# Designing an antibody Fv against an IscA/HesB family protein

The target is an IscA/HesB family protein from Desulfatitalea. The binding site is mainly a set of β-strands, with a neighbouring helix and several loops. The binder is an antibody Fv made of heavy-chain (HC) and light-chain (LC) variable domains.

Target sequence: MLNVTDAAQERIARFFDDNEIKPIRVFMASRCGGSQMALALDSIHPDDATFEFAGIQYVVDKVFLELAQPIEIDFAGEGFKVTTALPSNGGCGGCGSSESCCS

Starting design: VH: EVQLVESGGGLVQPGGSLRLSCAASGFTFSSGYMHWVRQAPGKGLEWVASIDLSDGSTSYADSVKGRFTISADTSKNTAYLQMNSLRAEDTAVYYCARSLETGLTVTEDYVMAYWGQGTLVTVSS VL: DIQMTQSPSSLSASVGDRVTITCRASQSIYGPLAWYQQKPGSAPSLLIYSASTLQSGVPSRFSGSRSGTDFTLTISSLQPEDFATYYCQQIYDLDRLTFGQGTKVEIK

Computed backbone of the complex, before any changes:
Amino acid sequence: MLNVTDAAQERIARFFDDNEIKPIRVFMASRCGGSQMALALDSIHPDDATFEFAGIQYVVDKVFLELAQPIEIDFAGEGFKVTTALPSNGGCGGCGSSESCCS
Amino acid sequence: EVQLVESGGGLVQPGGSLRLSCAASGFTFSSGYMHWVRQAPGKGLEWVASIDLSDGSTSYADSVKGRFTISADTSKNTAYLQMNSLRAEDTAVYYCARSLETGLTVTEDYVMAYWGQGTLVTVSS
Amino acid sequence: DIQMTQSPSSLSASVGDRVTITCRASQSIYGPLAWYQQKPGSAPSLLIYSASTLQSGVPSRFSGSRSGTDFTLTISSLQPEDFATYYCQQIYDLDRLTFGQGTKVEIK
Repeated sequence: MLNVTDAAQERIARFFDDNEIKPIRVFMASRCGGSQMALALDSIHPDDATFEFAGIQYVVDKVFLELAQPIEIDFAGEGFKVTTALPSNGGCGGCGSSESCCS
Repeated sequence: EVQLVESGGGLVQPGGSLRLSCAASGFTFSSGYMHWVRQAPGKGLEWVASIDLSDGSTSYADSVKGRFTISADTSKNTAYLQMNSLRAEDTAVYYCARSLETGLTVTEDYVMAYWGQGTLVTVSS
Repeated sequence: DIQMTQSPSSLSASVGDRVTITCRASQSIYGPLAWYQQKPGSAPSLLIYSASTLQSGVPSRFSGSRSGTDFTLTISSLQPEDFATYYCQQIYDLDRLTFGQGTKVEIK
């Protein structure tokens, strides 16, 4: 199950006012030695589950969806927040130094 | 108009140090990513380092970890690459690049939309 | 590590030809892939991001597509200014932004 909040739908609609409409992929990206939920522009592939909100299509790999659902895409403050049933992503804790990829 | 100007390249002996600068204009230097990419003479592009301007987080190619440090000074609209313990294989043109800021996804914000002209670093005895 | 393998390494073509360059990822990276053009003596410039989205100011003769782990850059009718080296770059693993080795497009 994937949900996209009204706030997120509004922000995405504004992006597509100025850009070619493409499906939005929800996936786990690699960053800072760990994993983060991320959004990307992509196309629909046979292994995807597809969802539609306000005329915009969202795609998630079917195998990944089974592990990660429920997934929620929200927009709050100045950024998107994607939540999942998977455990919190690891990463460099509290790092702001120049040594490695940490936040 | 986005503009990036690299400086600080030159001839340096093996084991030496050099600091590159990337002066930026035409965009807000408080968010997004800055990158360093190098190209050895006659060779392809190699990513070197990236910095997230919003929180200062950094990443490095394995070939430069522990020797190079990327940094930024938002008050001067300038990114830096501190290069220590230089080796002959570090000889290259060094480009700085600025991310594409769509505001939609993290991955599009790493796309290198704007590039400087490059500065040559030669590591030779 | 994600390896990006471009083919061909070089090609010769005439003005007006249709040119196709392929970039294959060593694993699934979904759509986060960019294409860059580098003319001799110049810095690279962005052509395409998200596999198929043209950067502002890029001529419509350039197009990109994705099928699984295979990404394609197509120039529908080659122009004199298109003789350059082209690089793909994966932007899926943000800890290791990997470029393909490049494809040089030369005048036949």

Numbering is sequential along each chain, and residues without an HC or LC label belong to the target. All structures and binding outcomes here are computed, not measured.

At the start, HC Leu104 in CDR-H3 rests against target Phe15, Leu41 and Phe80. CDR-L3 runs along the target from Phe27 to Gly33, while CDR-L1 and CDR-L2 reach Asp42 and Lys22, respectively. Each trial mutates the parent sequence, meaning the best design so far, and is compared with it.

## Trial 1: HC Tyr33→Gln / HC Asp55→Gly / LC Gly31→Asn / LC Asp95→Glu

With these mutations applied, predicted binding is greatly reduced. In the parent sequence, LC Gly31 hydrogen-bonds through its backbone to Asp42, and LC Asp95 bonds to the backbone of Cys32 and Gly33. The two HC residues make little contact. The variant cannot be placed reliably on the target, so the cause is unresolved, and the set is dropped.

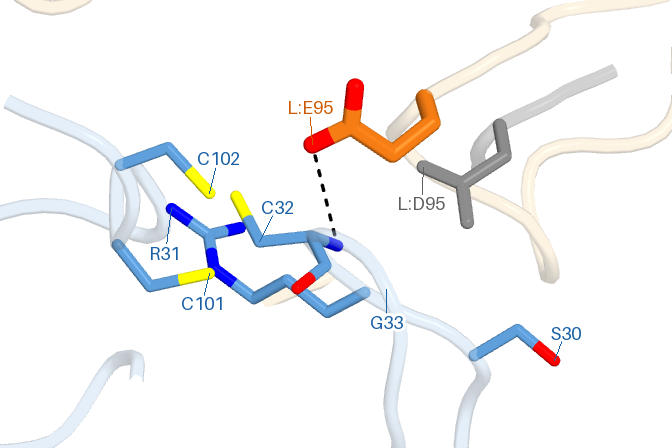
LC Asp95→Glu near target Arg31, Cys32 and Gly33, with the old side chain gray, the new one orange and target residues blue. Here and below, any dashes link polar atoms that lie close in one sampled model; the text goes by what most predictions agree on, which may be fewer bonds.

## Trial 2: HC Thr105→Leu

For this variant, the modelled interface binds about as well as before. The threonine in CDR-H3 contacts Leu39 and Ala40 and hydrogen-bonds to the Leu39 backbone. Leucine lacks the hydroxyl and lies against Ala40 and Leu41, while HC Val106 gains a backbone bond to Leu39. Gains and losses may simply cancel. Threonine stays.

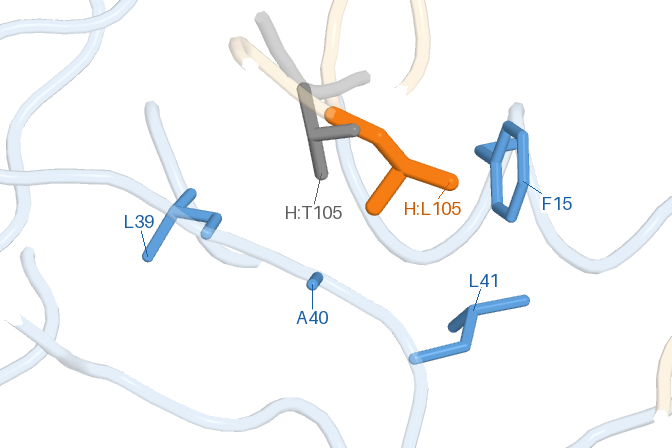
HC Thr105→Leu with target Leu39, Ala40 and Leu41.

## Trial 3: HC Tyr33→Trp / LC Ser50→Asp

With both mutations in place, the binder is predicted to outbind the parent sequence. LC Ser50 touches Leu41 and makes a backbone hydrogen bond to Lys22. Aspartate instead contacts Ala40 and Leu41 and bonds to the Leu41 backbone, a natural role for a carboxylate. HC residue 33 only grazes Arg31 in either form. The contacts point toward the aspartate, but the binder also shifts, and neither change is isolated. Both are carried forward.

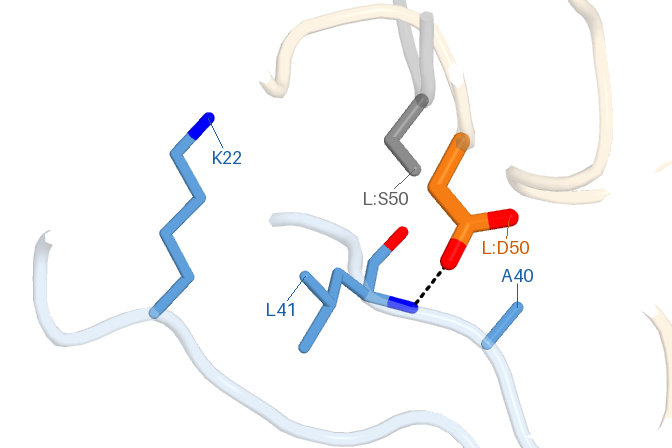
LC Ser50→Asp with target Lys22, Ala40 and Leu41.

## Trial 4: HC Leu104→Gln / HC Val106→Thr / LC Tyr30→Leu / LC Arg96→Tyr

The binder with these mutations falls far below the parent sequence in predicted binding, and no reliable complex emerges. Beforehand, HC Leu104 sits among Ile12, Phe15, Leu41 and Phe80, HC Val106 touches Ala38, and LC Tyr30 lies against Arg25 and Phe27. LC Arg96 hardly reaches Cys101. Putting polar groups against hydrophobic surface is plausibly costly, though the four effects cannot be separated. None is kept.

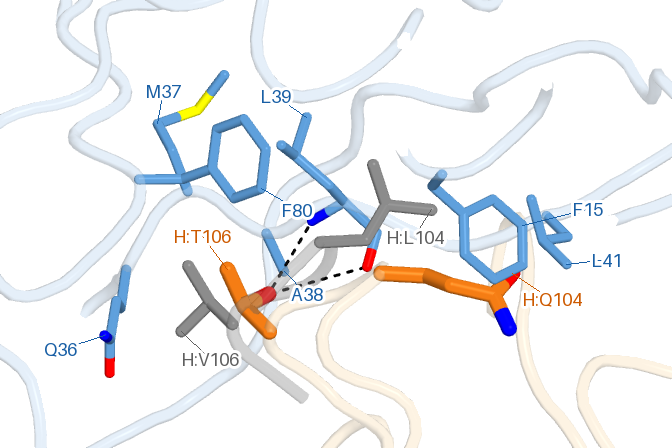
HC Leu104→Gln / HC Val106→Thr with target Phe15, Ala38, Leu41 and Phe80.

## Trial 5: HC Leu104→Val / LC Gly31→Pro / LC Ser52→Glu / LC Asp93→Trp

This variant is expected to lose affinity. The shorter HC Val104 reaches only Phe15 in the hydrophobic cluster. LC Pro31, which has no backbone NH, loses the bond to Asp42. LC Glu52 trades serine's hydrogen bonds to Lys22 for a salt bridge and bonds to Ser43, but approaches negatively charged Asp42. LC Trp93 touches Ser30, as the aspartate does. Several of these changes could contribute, and all are discarded.

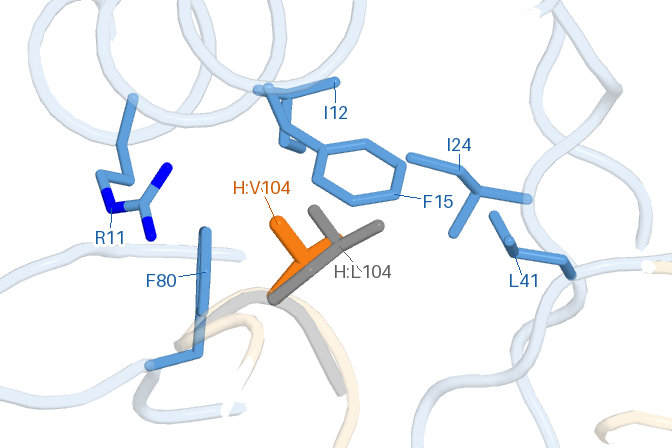
HC Leu104→Val with target Ile12, Phe15, Leu41 and Phe80.

## Trial 6: LC Ser52→Lys

The predicted effect is that binding gets weaker. This CDR-L2 serine hydrogen-bonds to Lys22 through both backbone and side chain, whereas lysine merely brushes Lys22 and Ser43. The lost bonds probably explain the result, and a positive side chain is a poor partner for a lysine. Serine is retained.

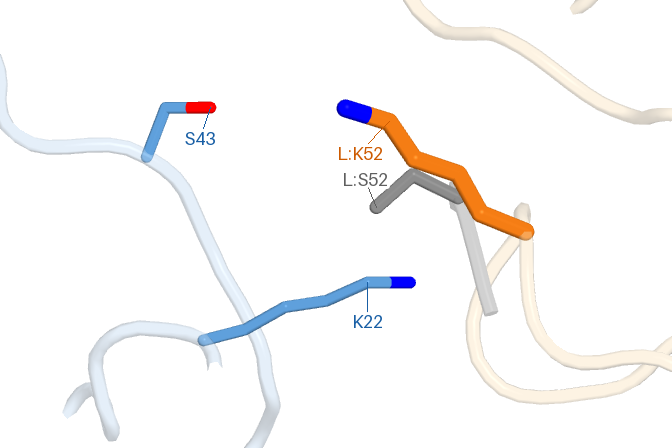
LC Ser52→Lys with target Lys22 and Ser43.

## Trial 7: HC Thr107→Trp / LC Pro32→Leu / LC Leu94→Glu / LC Asp95→Tyr

With these mutations applied, computed binding is sharply reduced. Locally, much looks attractive. HC Trp107 covers Phe27, Ala29, Arg31 and Ala38, where threonine makes little contact. LC Glu94 takes over the Arg31 salt bridge from LC Asp95, and LC Tyr95 reaches Cys102.

However, LC residue 32 loses Ala40, and three unmutated residues lose partners: HC Leu104 leaves Ile12, HC Val106 leaves Ala38, and LC Tyr92 leaves Phe27. The added bulk may disturb the existing fit. The parent sequence stands.

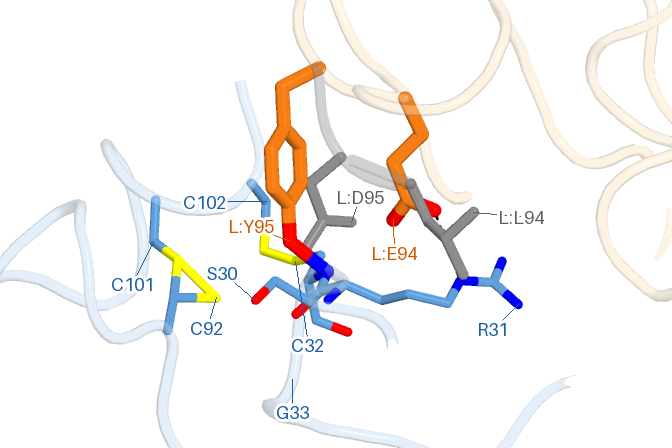
LC Leu94→Glu / LC Asp95→Tyr with target Arg31, Cys32 and Cys102.

## Trial 8: LC Gly31→Ala

For this variant, the modelled interface binds better. In CDR-L1, glycine's backbone hydrogen bond to Asp42 gives way to alanine packing against the same residue, and HC Val106 gains contact with Phe27. A methyl group may fill a small space and steady the loop. Asparagine and proline appear here only in unsuccessful combinations, so the lesson need not extend to larger residues. Alanine is carried forward.

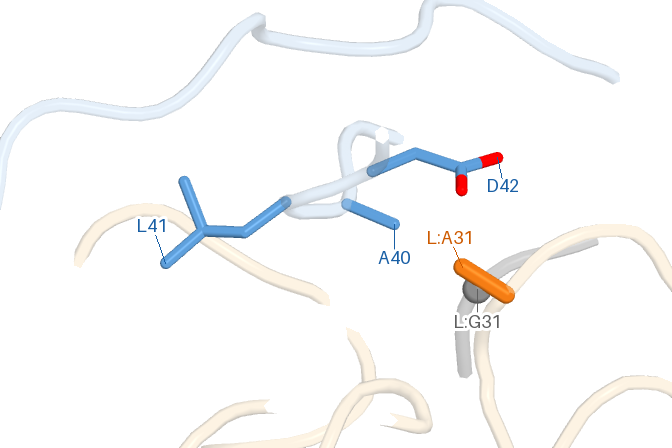
LC Gly31→Ala with target Ala40, Leu41 and Asp42.

## Trial 9: LC Asp50→Asn

With this mutation in place, the binder is predicted to underperform the parent sequence by a wide margin. Aspartate contacts Ala40 and Leu41 and hydrogen-bonds to the Leu41 backbone. Asparagine is similar in size but replaces an accepting oxygen with a donating NH2, which may upset that arrangement. No dependable structure is available to check this, and the earlier serine shows that a complex can be modelled without a charge here. Aspartate stays.

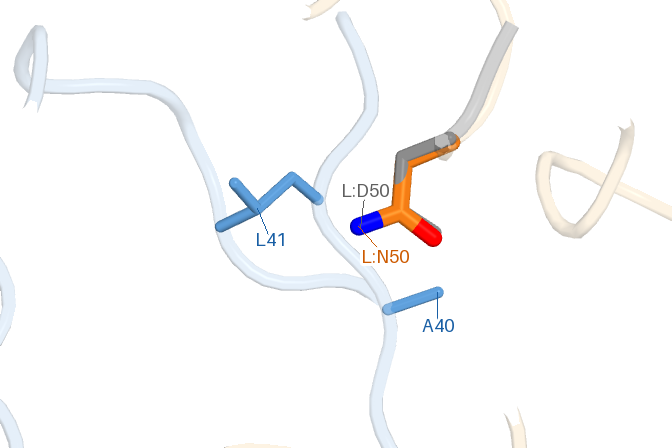
LC Asp50→Asn with target Ala40 and Leu41.

## Trial 10: HC Asp52→Asn / LC Ile91→Tyr / LC Tyr92→Trp / LC Leu94→Gly

The binder with these mutations outbinds the parent sequence in the prediction. LC Trp92 keeps tyrosine's contacts from Phe27 to Ser30, using a larger ring. LC Gly94 gives up leucine's packing against Ala29 and Arg31 but preserves the backbone bond to Ser30. HC Asn52 just reaches Cys102, and LC residue 91 has no stable target contact in either form.

The binder shifts, bringing HC Thr102 onto Phe15 and HC Leu104 onto Leu41, while the HC Val106 backbone switches from Leu39 to Arg31. The benefit may lie in this overall reseating. All four mutations are carried forward.

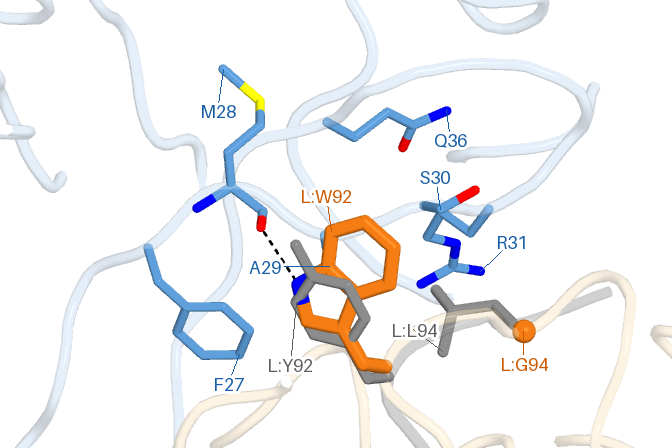
LC Tyr92→Trp / LC Leu94→Gly with target Phe27, Met28, Ala29, Ser30 and Arg31.

## Trial 11: HC Val106→Leu / LC Gly94→Tyr

This variant is expected to lose affinity for the target. LC Tyr94 adds packing against Ala29 and Arg31, and HC Leu106 keeps Ala38 but bonds to Leu39 in place of Arg31. The binder moves, and Arg31 loses both its salt bridge with HC Asp109 and its packing with HC Tyr110. Disrupting that network may outweigh the new contacts, although either mutation could be responsible. Neither is kept.

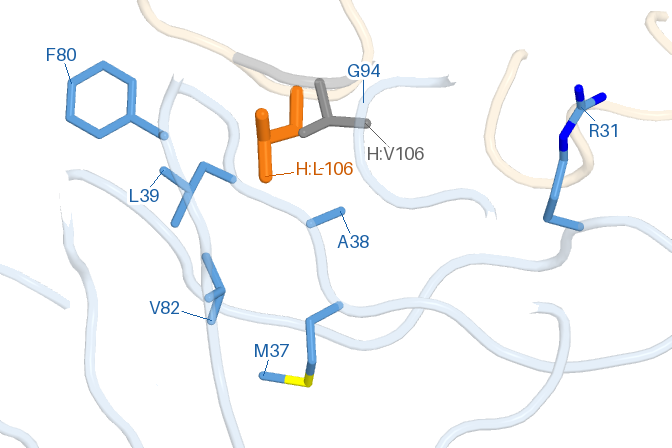
HC Val106→Leu with target Arg31, Ala38 and Leu39.

## Trial 12: HC Asn52→Asp

The computed effect of this reversion is that binding gets neither stronger nor weaker. In CDR-H2, asparagine skims Cys102 and aspartate skims Ser100. The HC Val106 bond to Arg31 disappears without evident cost. This suggests that the gain in trial 10 comes from the LC mutations, though it does not say which. Asparagine remains.

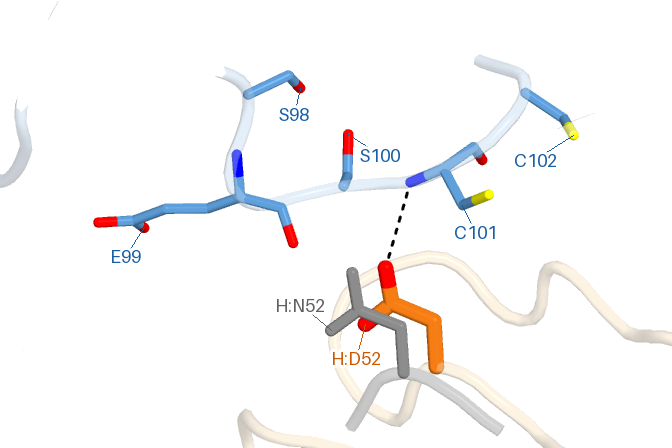
HC Asn52→Asp with target Ser100, Cys101 and Cys102.

## Trial 13: HC Ser54→Leu

With this mutation applied, predicted binding is maintained. Serine has no persistent contact, whereas leucine lies against Ser98, Glu99 and Ser100, and neighbouring HC Asp55 gains contacts with Ser100 and Cys101. This polar tail of the target is probably flexible and may offer little reward for hydrophobic packing. Serine stays.

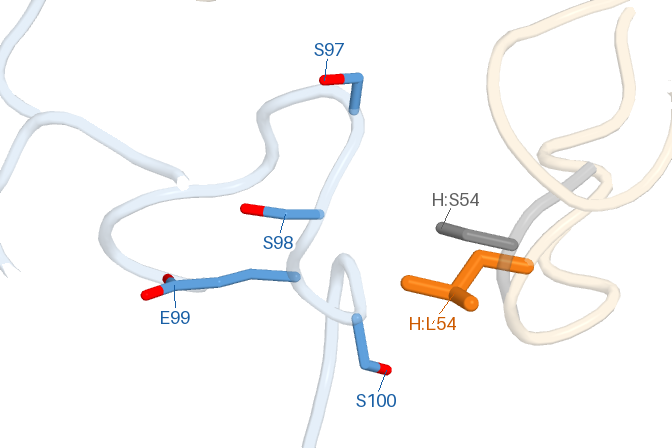
HC Ser54→Leu with target Ser98, Glu99 and Ser100.

## Trial 14: LC Thr53→Glu

For this variant, the modelled interface binds worse. Glutamate keeps the CDR-L2 threonine's contact with Leu41 and adds a salt bridge to Lys22, but HC Val106 loses its hold on Arg31 and Ala38. A salt bridge often barely repays the cost of removing water from its charges, so the losses elsewhere may dominate. Threonine is retained.

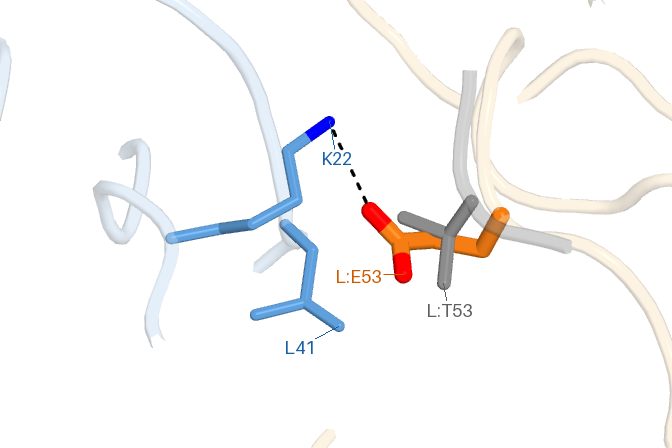
LC Thr53→Glu with target Lys22 and Leu41.

## Trial 15: HC Asp55→Ser

With this mutation in place, the binder is predicted to match the parent sequence. The CDR-H2 aspartate rests against Ser103, which the smaller serine scarcely reaches, and the HC Val106 bond to Arg31 is lost. Neither interaction seems to matter much. The parent sequence is unchanged.

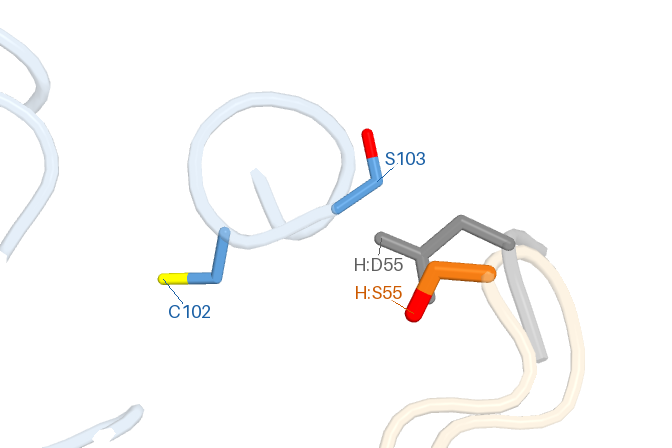
HC Asp55→Ser with target Cys102 and Ser103.

## The resulting design

The best design is the one from trial 10, and its predicted binding is far better than that of the start. It carries HC Tyr33→Trp / HC Asp52→Asn / LC Gly31→Ala / LC Ser50→Asp / LC Ile91→Tyr / LC Tyr92→Trp / LC Leu94→Gly, and its interface is modelled with confidence.

Final design: VH: EVQLVESGGGLVQPGGSLRLSCAASGFTFSSGWMHWVRQAPGKGLEWVASINLSDGSTSYADSVKGRFTISADTSKNTAYLQMNSLRAEDTAVYYCARSLETGLTVTEDYVMAYWGQGTLVTVSS VL: DIQMTQSPSSLSASVGDRVTITCRASQSIYAPLAWYQQKPGSAPSLLIYDASTLQSGVPSRFSGSRSGTDFTLTISSLQPEDFATYYCQQYWDGDRLTFGQGTKVEIK

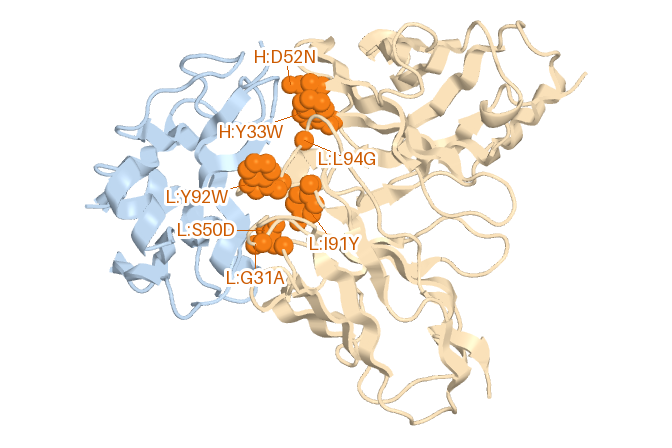
The whole final complex, with the target pale blue, the binder pale orange and side chains that differ from the start as orange spheres.

## What this target wants from a binder

The clearest preferences lie around target Ala40, Leu41, Asp42 and Lys22, where single mutations isolate the effects. The predictions favor a small alanine at LC 31, a hydrogen-bond-accepting aspartate at LC 50, and short, neutral hydroxyl side chains at LC 52 and LC 53.

On the less direct evidence of contacts and combined mutations, they favor a leucine-sized hydrophobe at HC 104 for Phe15, Leu41 and Phe80, and valine at HC 106 beside Ala38. In CDR-L3, the favored arrangement has an aromatic ring at LC 92 against Phe27, glycine at LC 94 bonded to the Ser30 backbone, and aspartate at LC 95 bonded to the backbone of Cys32 and Gly33. HC Asp109 and HC Tyr110 hold Arg31.

The predictions disfavor asparagine at LC 50, lysine at LC 52 and glutamate at LC 53. They also disfavor combinations that make HC 104 shorter or polar, or that add bulk at HC 106 or HC 107. Changes in CDR-H2 near the target's tail make little difference, and a new contact is best judged alongside the existing ones it displaces.